Target, the FZ domain of human Frizzled-9: RGAAPCQAVEIPMCRGIGYNLTRMPNLLGHTSQGEAAAELAEFAPLVQYGCHSHLRFFLCSLYAPMCTDQVSTPIPACRPMCEQARLRCAPIMEQFNFGWPDSLDCARLPTRNDPHALCMEA

Starting nanobody, numbered sequentially along the chain: EVQLVESGGGLVQPGGSLRLSCAASGRTDSIKLMAWYRQAPGKGRELVAGILRYVGKAYADSVKGRFTISRDNAKNTLYLQMNSLRPEDTAVYYCAARTGEFTPLQPIREEDFDYWGQGTLVTVSS

Here is the predicted structure of the unmutated complex.
């Protein structure tokens, strides 16, 4: 019960995604939602483009990971969710010579059956 | 009212490495996009790599896997790590910056940049 309390999701892109509570720091190392939101905003054009129907949820799961008082750590996306986002969206970014970001490396995320980590599936 | 100063150029043998730096001063908090361009003798200026403020990076096909662009927003400094250098990489390298918004679903064009450095020479020769 010594974990930091959950906080309401305040990042505009991440409102209405299926959970209302998050916790910092996120897996990317942002210590505030403001810091996370500034970086996340660079993806807004890609989300609006619509390359993948779950892209917004995936990004929010990393930048504003789900928080519950039942678990002491933030709960990120599972690796397959990242892999689907990369599969669908990386070719669009590559059309303009932009690579898939290092910050979204799917190897950083738990597999769905990892006994040491909870993660979200689509 | 952004000034850009490149450094780190020099003479290097094929297969060698150099790291270029570009120090930005002035209204650096308004910089949204930065890039490295290069111009070889007798040729037009071409994009080498571009970087957004946080995550977006783009590379010319000719340098992918060999060059790495990076940016330290706290120090207002742009870097280009150049590995596995070849004679065709010989050029004057320019730092460029844009303060207006840039959407990374469009090509980076030379006319997108508001500010330019004076260049640093890289010579790759035996």
């Amino acid at each position: 019960r010594g974990a930091a309390p959950c906080q309401a999701v305040e990042i505009p892109m991440c409102r209405g995604i299926g959970y209302n509570l998050t916790r910092m720091p996120n897996l990317l190392g942002h210590t505030s939602q403001g810091e996370a939101a500034a970086e996340l905003a660079e993806f807004a054009p890609l989300v609006q483009y619509g390359c993948h129907s779950h892209l917004r949820f995936f990004l929010c799961s990393l930048y504003a990971p789900m928080c519950t008082d039942q678990v002491s750590t933030p709960i990120p996306a599972c690796r397959p969710m990242c892999e689907q986002a990369r599969l669908r969206c990386a070719p669009i970014m590559e059309q303009f010579n932009f690579g898939w970001p290092d910050s979204l490396d799917c190897a950083r995320l738990p597999t769905r059956n990892d006994p040491h980590a909870l993660c979200m599936e689509a | 009212e952004v000034q850009l100063v490149e450094s780190g150029g020099g003479l290097v043998q094929p297969g060698g490495s150099l790291r270029l730096s570009c120090a930005a001063s002035g209204r650096t908090d308004s910089i949204k996009l930065m890039a490295w361009y290069r111009q070889a003798p007798g040729k037009g200026r071409e994009l080498v790599a571009g970087i957004l403020r946080y995550v977006g990076k783009a590379y010319a096909d000719s340098v992918k896997g060999r060059f790495t662009i990076s940016r330290d927003n706290a120090k207002n400094t742009l870097y280009l790590q150049m590995n596995s250098l070849r004679p065709e990489d010989t050029a004057v390298y320019y730092c460029a910056a844009r303060t207006g918004e840039f959407t990374p679903l469009q090509p980076i064009r030379e006319e997108d940049f508001d500010y330019w450095g004076q260049g640093t020479l890289v010579t790759v020769s035996s």

All structures and outcomes here are computed predictions, and none has been tested experimentally.

## Variant 1: T103M

With T103M in place, the binder is predicted to underperform the parent sequence, here the starting nanobody. Thr103 in CDR3 rests against target Pro45, and methionine does the same. Nearby, binder Pro104 shifts from target Phe98 to Pro45, and binder Leu105 reaches target Ile92. The longer side chain finds no new partner and may nudge the loop off the aromatic ring. Thr103 stays.

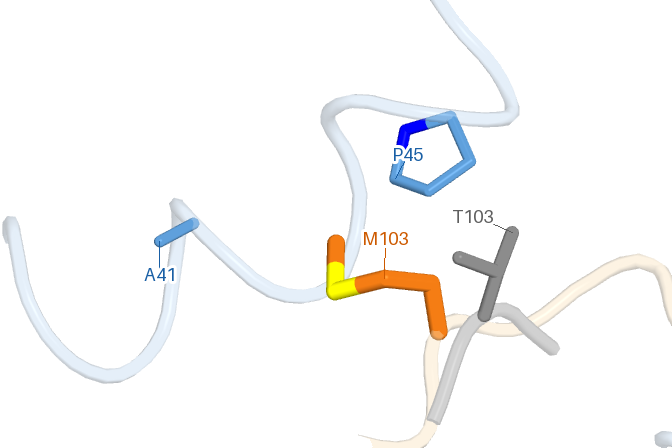
T103M beside target Ala41 and Pro45, with the old side chain in gray, the new one in orange and target residues in blue. These views use one predicted model apiece and draw its polar contacts as dashes; the text counts only contacts that most of the models share.

## Variant 2: A58D

In the A58D variant, modelled recognition of the target is far poorer than in the parent sequence. Ala58 in CDR2 lies against target Asn97 and Phe98, whereas aspartate keeps only Asn97. Although CDR3 gains hydrogen bonds to target Asn97, binder Gly56 and Lys57 lose theirs to target Glu42 and Gly99, respectively. A charge beside a hydrophobic ring probably unsettles this strand. Ala58 stays.

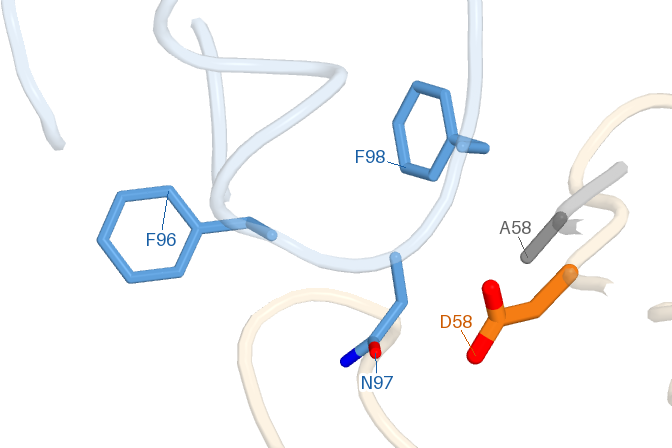
A58D with target Phe96, Asn97 and Phe98.

## Variant 3: F102P/P104V

If the binder is given F102P/P104V, it will likely bind the target worse than the parent sequence does. Both CDR3 positions originally touch target Phe98. Binder Pro102 makes no lasting contact, while Val104 keeps target Phe98 and adds Pro45. Binder Thr103 and Leu105 both leave target Pro45. Losing an aromatic side chain and restricting the backbone could be costly, but this pair alone cannot assign the blame. It is dropped.

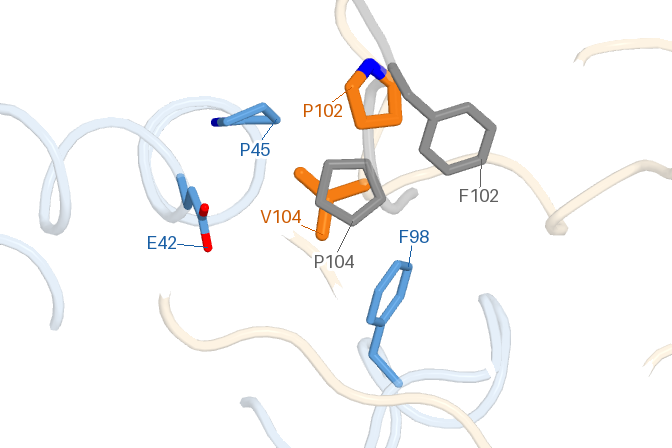
F102P/P104V with target Glu42, Pro45 and Phe98.

## Variant 4: A58L

With A58L, predicted affinity falls far below that of the parent sequence. Leucine preserves this CDR2 position's contacts with target Asn97 and Phe98, but binder Leu52 and Ile108 both lose touch with that phenylalanine. The branched side chain may crowd its neighbours, and new hydrogen bonds from binder Tyr59 and Asp61 to target Asn97 apparently do not compensate. Alanine is kept.

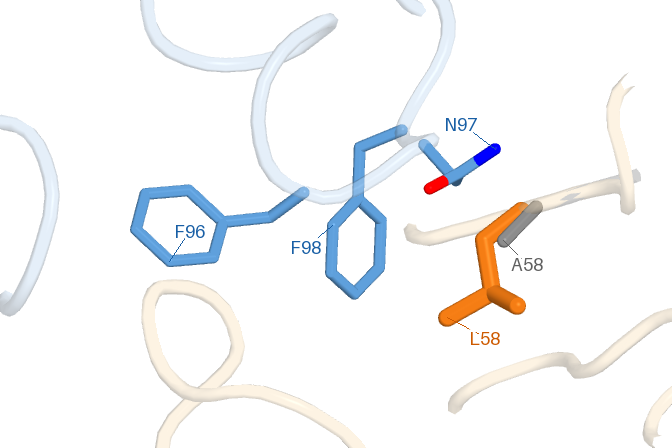
A58L beside target Phe96, Asn97 and Phe98.

## Variant 5: L52H

The verdict on L52H is that it is expected to bind far worse than the parent sequence. Leu52 in CDR2 sits against target Glu42 and Phe98. The histidine variant cannot be placed reliably on the target, so there are no new contacts to interpret. A rigid, polar ring may be a poor substitute for an aliphatic chain here. Leu52 stays.

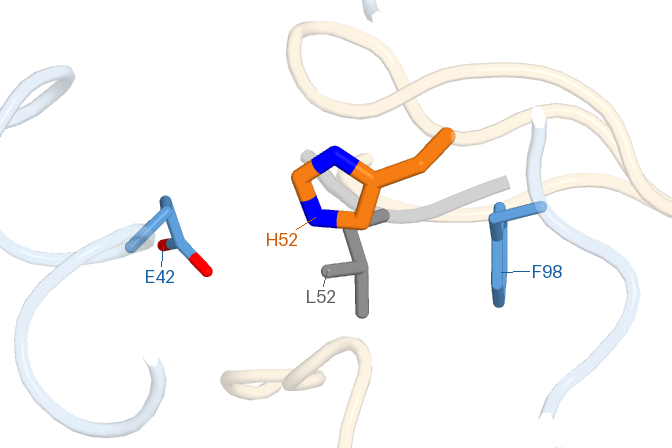
L52H with target Glu42 and Phe98.

## Variant 6: K57L

In terms of predicted binding, K57L makes the binder far inferior to the parent sequence. Lys57 in CDR2 forms a main-chain hydrogen bond with the backbone of target Gly99, and leucine retains it. Elsewhere, binder Leu52 leaves target Phe98, and binder Gly56 loses its hydrogen bond to target Glu42. These shifts do not clearly explain so large a drop. Lys57 stays.

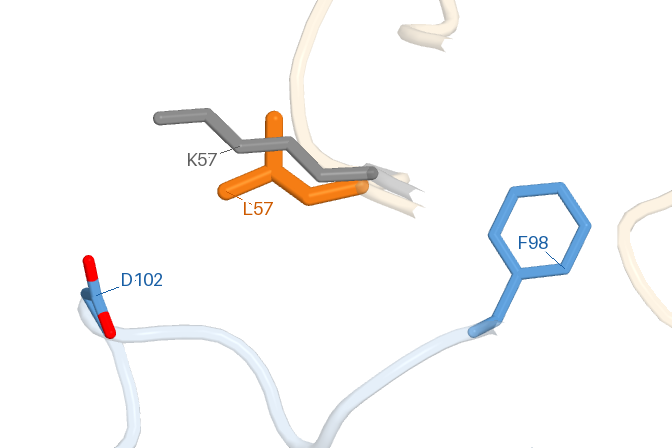
K57L with target Phe98 and Asp102.

## Variant 7: I108V

With I108V in place, the binder is predicted to roughly match the parent sequence. Valine is a carbon smaller than isoleucine but still reaches target Phe98 from CDR3, which may be all this position needs. Binder Leu52 loses that same ring, and binder Tyr59 its backbone bond to target Asn97, at little apparent cost. With no gain, Ile108 is retained.

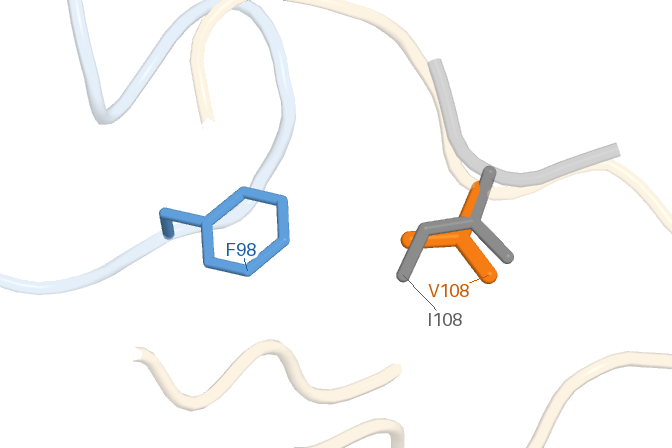
I108V beside target Phe98.

## Variant 8: L52G/P104S

In the L52G/P104S variant, computed recognition is poorer than in the parent sequence. In CDR2, Gly52 only grazes target Glu42 and gives up leucine's contact with Phe98. In CDR3, Ser104 keeps target Phe98 and adds a hydrogen bond to Glu42, while binder Phe102 comes off the ring. The new polar bond probably fails to repay the lost nonpolar packing, though the mutations are not separated. Neither is kept.

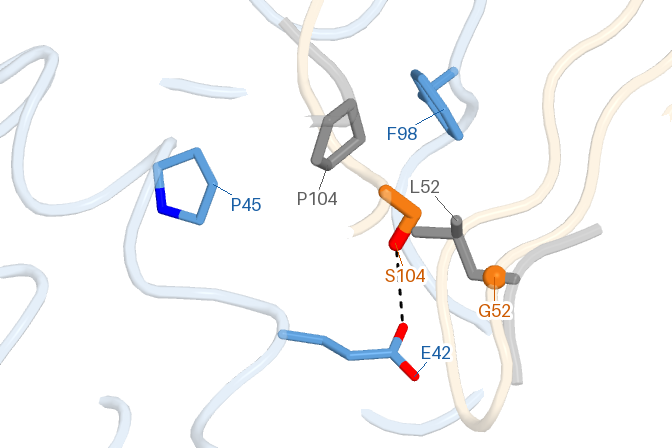
L52G/P104S with target Glu42, Pro45 and Phe98.

## Variant 9: Y54R

With Y54R, affinity is expected to decrease sharply from that of the parent sequence. Tyr54 in CDR2 lies along a target helix, covering Ala38, Glu39 and Glu42, and its backbone hydrogen-bonds to the last. Arginine replaces all this with a salt bridge to target Glu39. Binder Arg53 also trades its backbone bond to target Glu42 for a salt bridge. Although acidic, this helix seems better served by a flat ring and backbone bonds than by more positive charge. Tyr54 stays.

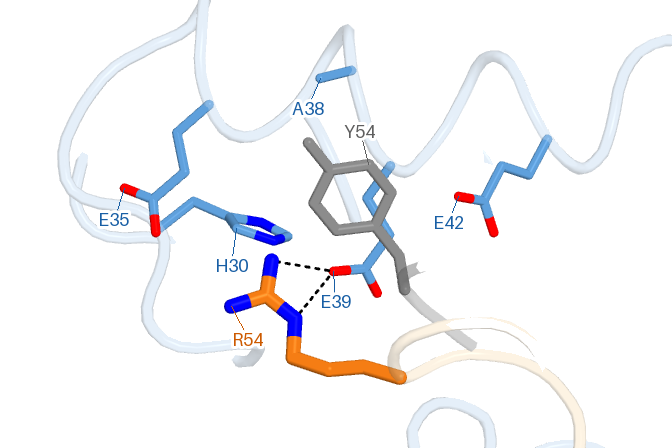
Y54R with target His30, Glu35, Ala38, Glu39 and Glu42.

## Variant 10: R53N

If the binder is given R53N, it is predicted to bind worse than the parent sequence. Arg53 in CDR2 engages target Glu42 through its backbone, and asparagine both touches and hydrogen-bonds to that residue. Binder Lys32 gains a salt bridge to the same glutamate, but binder Glu101 brings a like charge close, and Leu52 and Tyr54 lose packing. Repulsion and a looser CDR2 plausibly outweigh the gains. Arg53 stays.

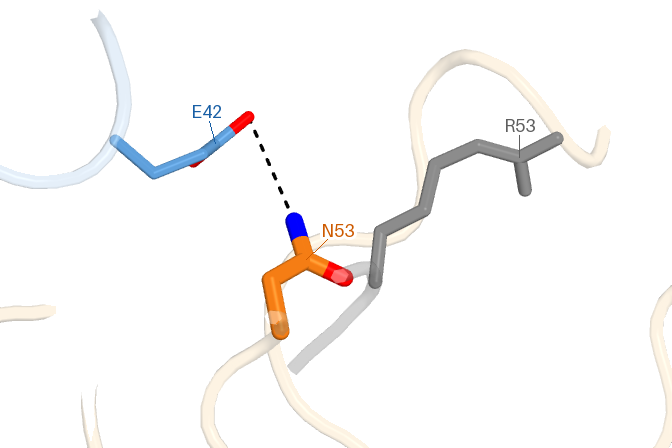
R53N beside target Glu42.

## Variant 11: P104V

The verdict on P104V is that it is modelled to bind better than the parent sequence. Valine keeps proline's contact with target Phe98 and adds Met93, extending the hydrophobic footprint of CDR3, even as binder Leu52 leaves the ring. Since valine helps alone, the loss in variant 3 likely comes from F102P, by itself or in combination. P104V joins the parent sequence.

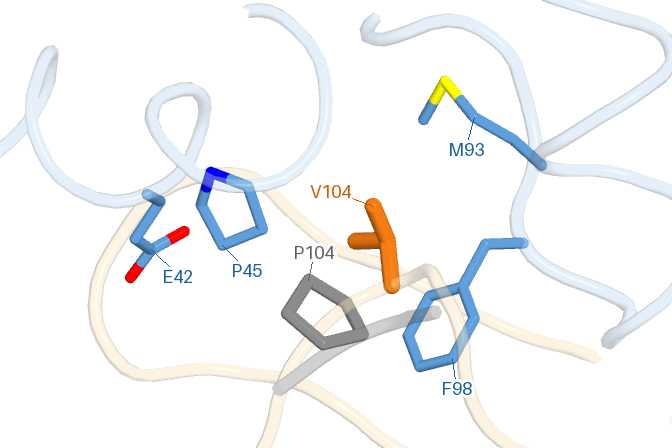
P104V with target Glu42, Pro45, Met93 and Phe98.

## Variant 12: A58F/V104Y

In terms of predicted binding, A58F/V104Y leaves the binder about on par with the new parent sequence. Phe58 in CDR2 keeps alanine's partners, target Asn97 and Phe98. Tyr104 in CDR3 keeps valine's, adds target Glu42 and Leu46, and hydrogen-bonds to the backbone of that glutamate. However, binder Leu105 loses target Leu46 and Tyr49, and binder Leu52 loses target Glu42. Gains and losses may cancel, and each mutation's own effect is unknown. Ala58 and Val104 stay.

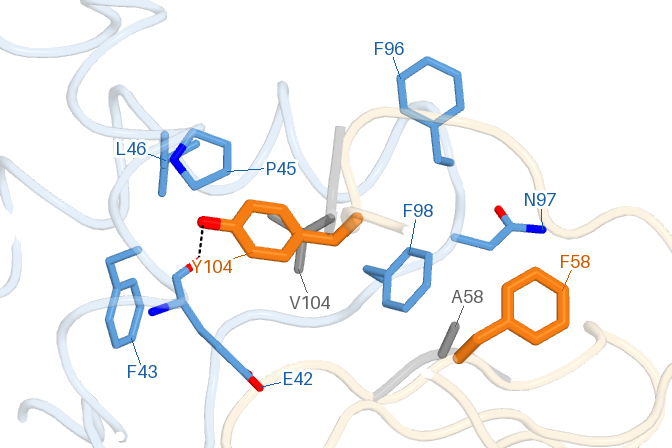
A58F/V104Y with target residues including Glu42, Leu46, Asn97 and Phe98.

## Variant 13: G56I

With G56I in place, the binder is predicted to outperform the parent sequence. There, Gly56 in CDR2 only brushes target Glu42 and Phe98. Isoleucine settles against both and also reaches target Phe43, while binder Val55 gives up its packing against the glutamate. The side chain appears to fill a hydrophobic gap between the target's helix and loop. G56I is carried forward.

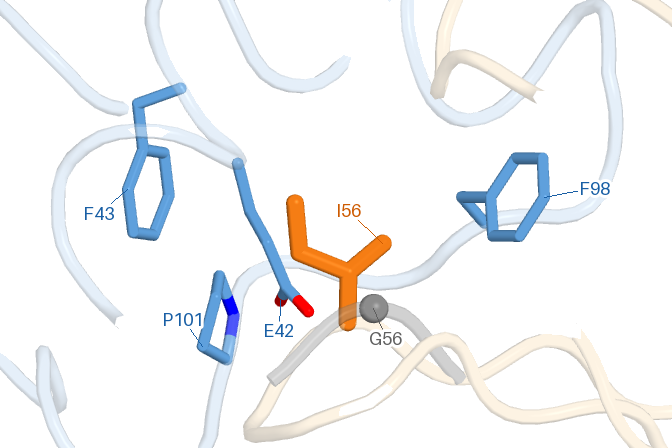
G56I with target Glu42, Phe43, Phe98 and Pro101.

## Variant 14: T99V/P107R

In the T99V/P107R variant, modelled recognition is slightly improved over the parent sequence. Both positions are in CDR3, and neither threonine nor valine at 99 holds a persistent target contact. Binder Pro107 rests on target Phe96, whereas arginine instead hydrogen-bonds to the backbone of target Gln95. That bond may help, but an indirect effect of binder Val99 on the loop cannot be excluded. Both mutations are kept.

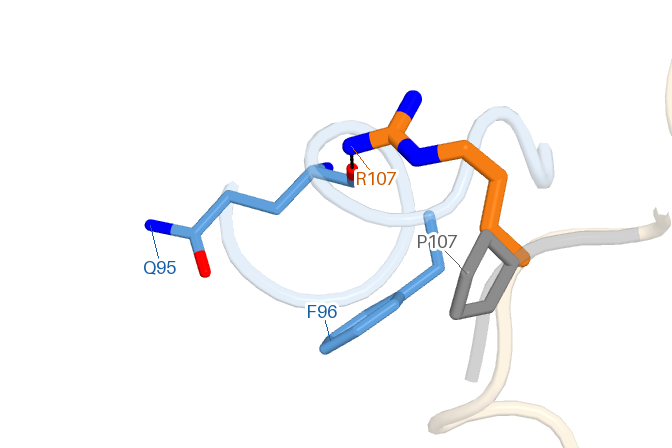
P107R beside target Gln95 and Phe96.

## Best design and what the target favors

The best design carries G56I/T99V/P104V/P107R. It has a confidently modelled interface and is predicted to bind far better than the starting nanobody.

Final sequence: EVQLVESGGGLVQPGGSLRLSCAASGRTDSIKLMAWYRQAPGKGRELVAGILRYVIKAYADSVKGRFTISRDNAKNTLYLQMNSLRPEDTAVYYCAARVGEFTVLQRIREEDFDYWGQGTLVTVSS

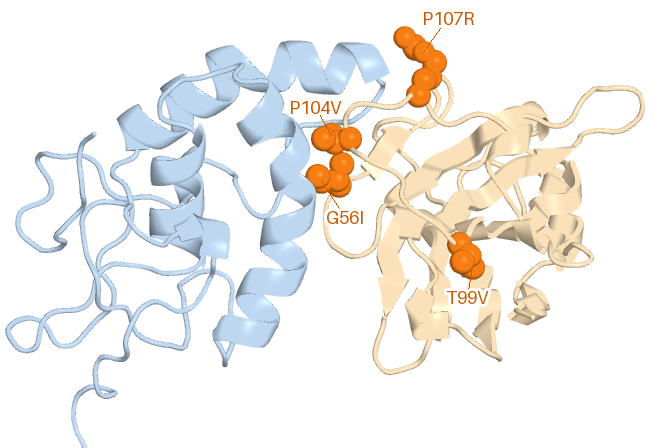
The final complex, with the target in pale blue, the binder in pale orange and the side chains changed from the start as orange spheres.

The predictions favor a binder that surrounds target Phe98 with nonpolar side chains, here Ile56 and Ala58 from CDR2 and Phe102, Val104 and Ile108 from CDR3. The clearest gains come from branched aliphatic residues at binder positions 56 and 104, which also reach target Phe43 and Met93, respectively. Binder position 108 accepts isoleucine or valine.

Along the target helix bearing Glu42, they favor backbone hydrogen bonds from binder Arg53, Tyr54 and Val55, with the tyrosine ring against the helix and Leu52 alongside. Binder Lys57 is worth keeping, although its bond to target Gly99 uses only the backbone. Binder Thr103 and Leu105 cover target Pro45, and Arg107 with Val99 adds a small predicted benefit.

The changes to avoid in the binder are histidine at 52, asparagine at 53, arginine at 54, leucine at 57, methionine at 103 and probably proline at 102. Alanine is the safest choice at 58, where aspartate and leucine fare badly and phenylalanine is seen only alongside Tyr104. Overall, the predictions favor filling hydrophobic gaps over gaining salt bridges or hydrogen bonds at the expense of the central packing.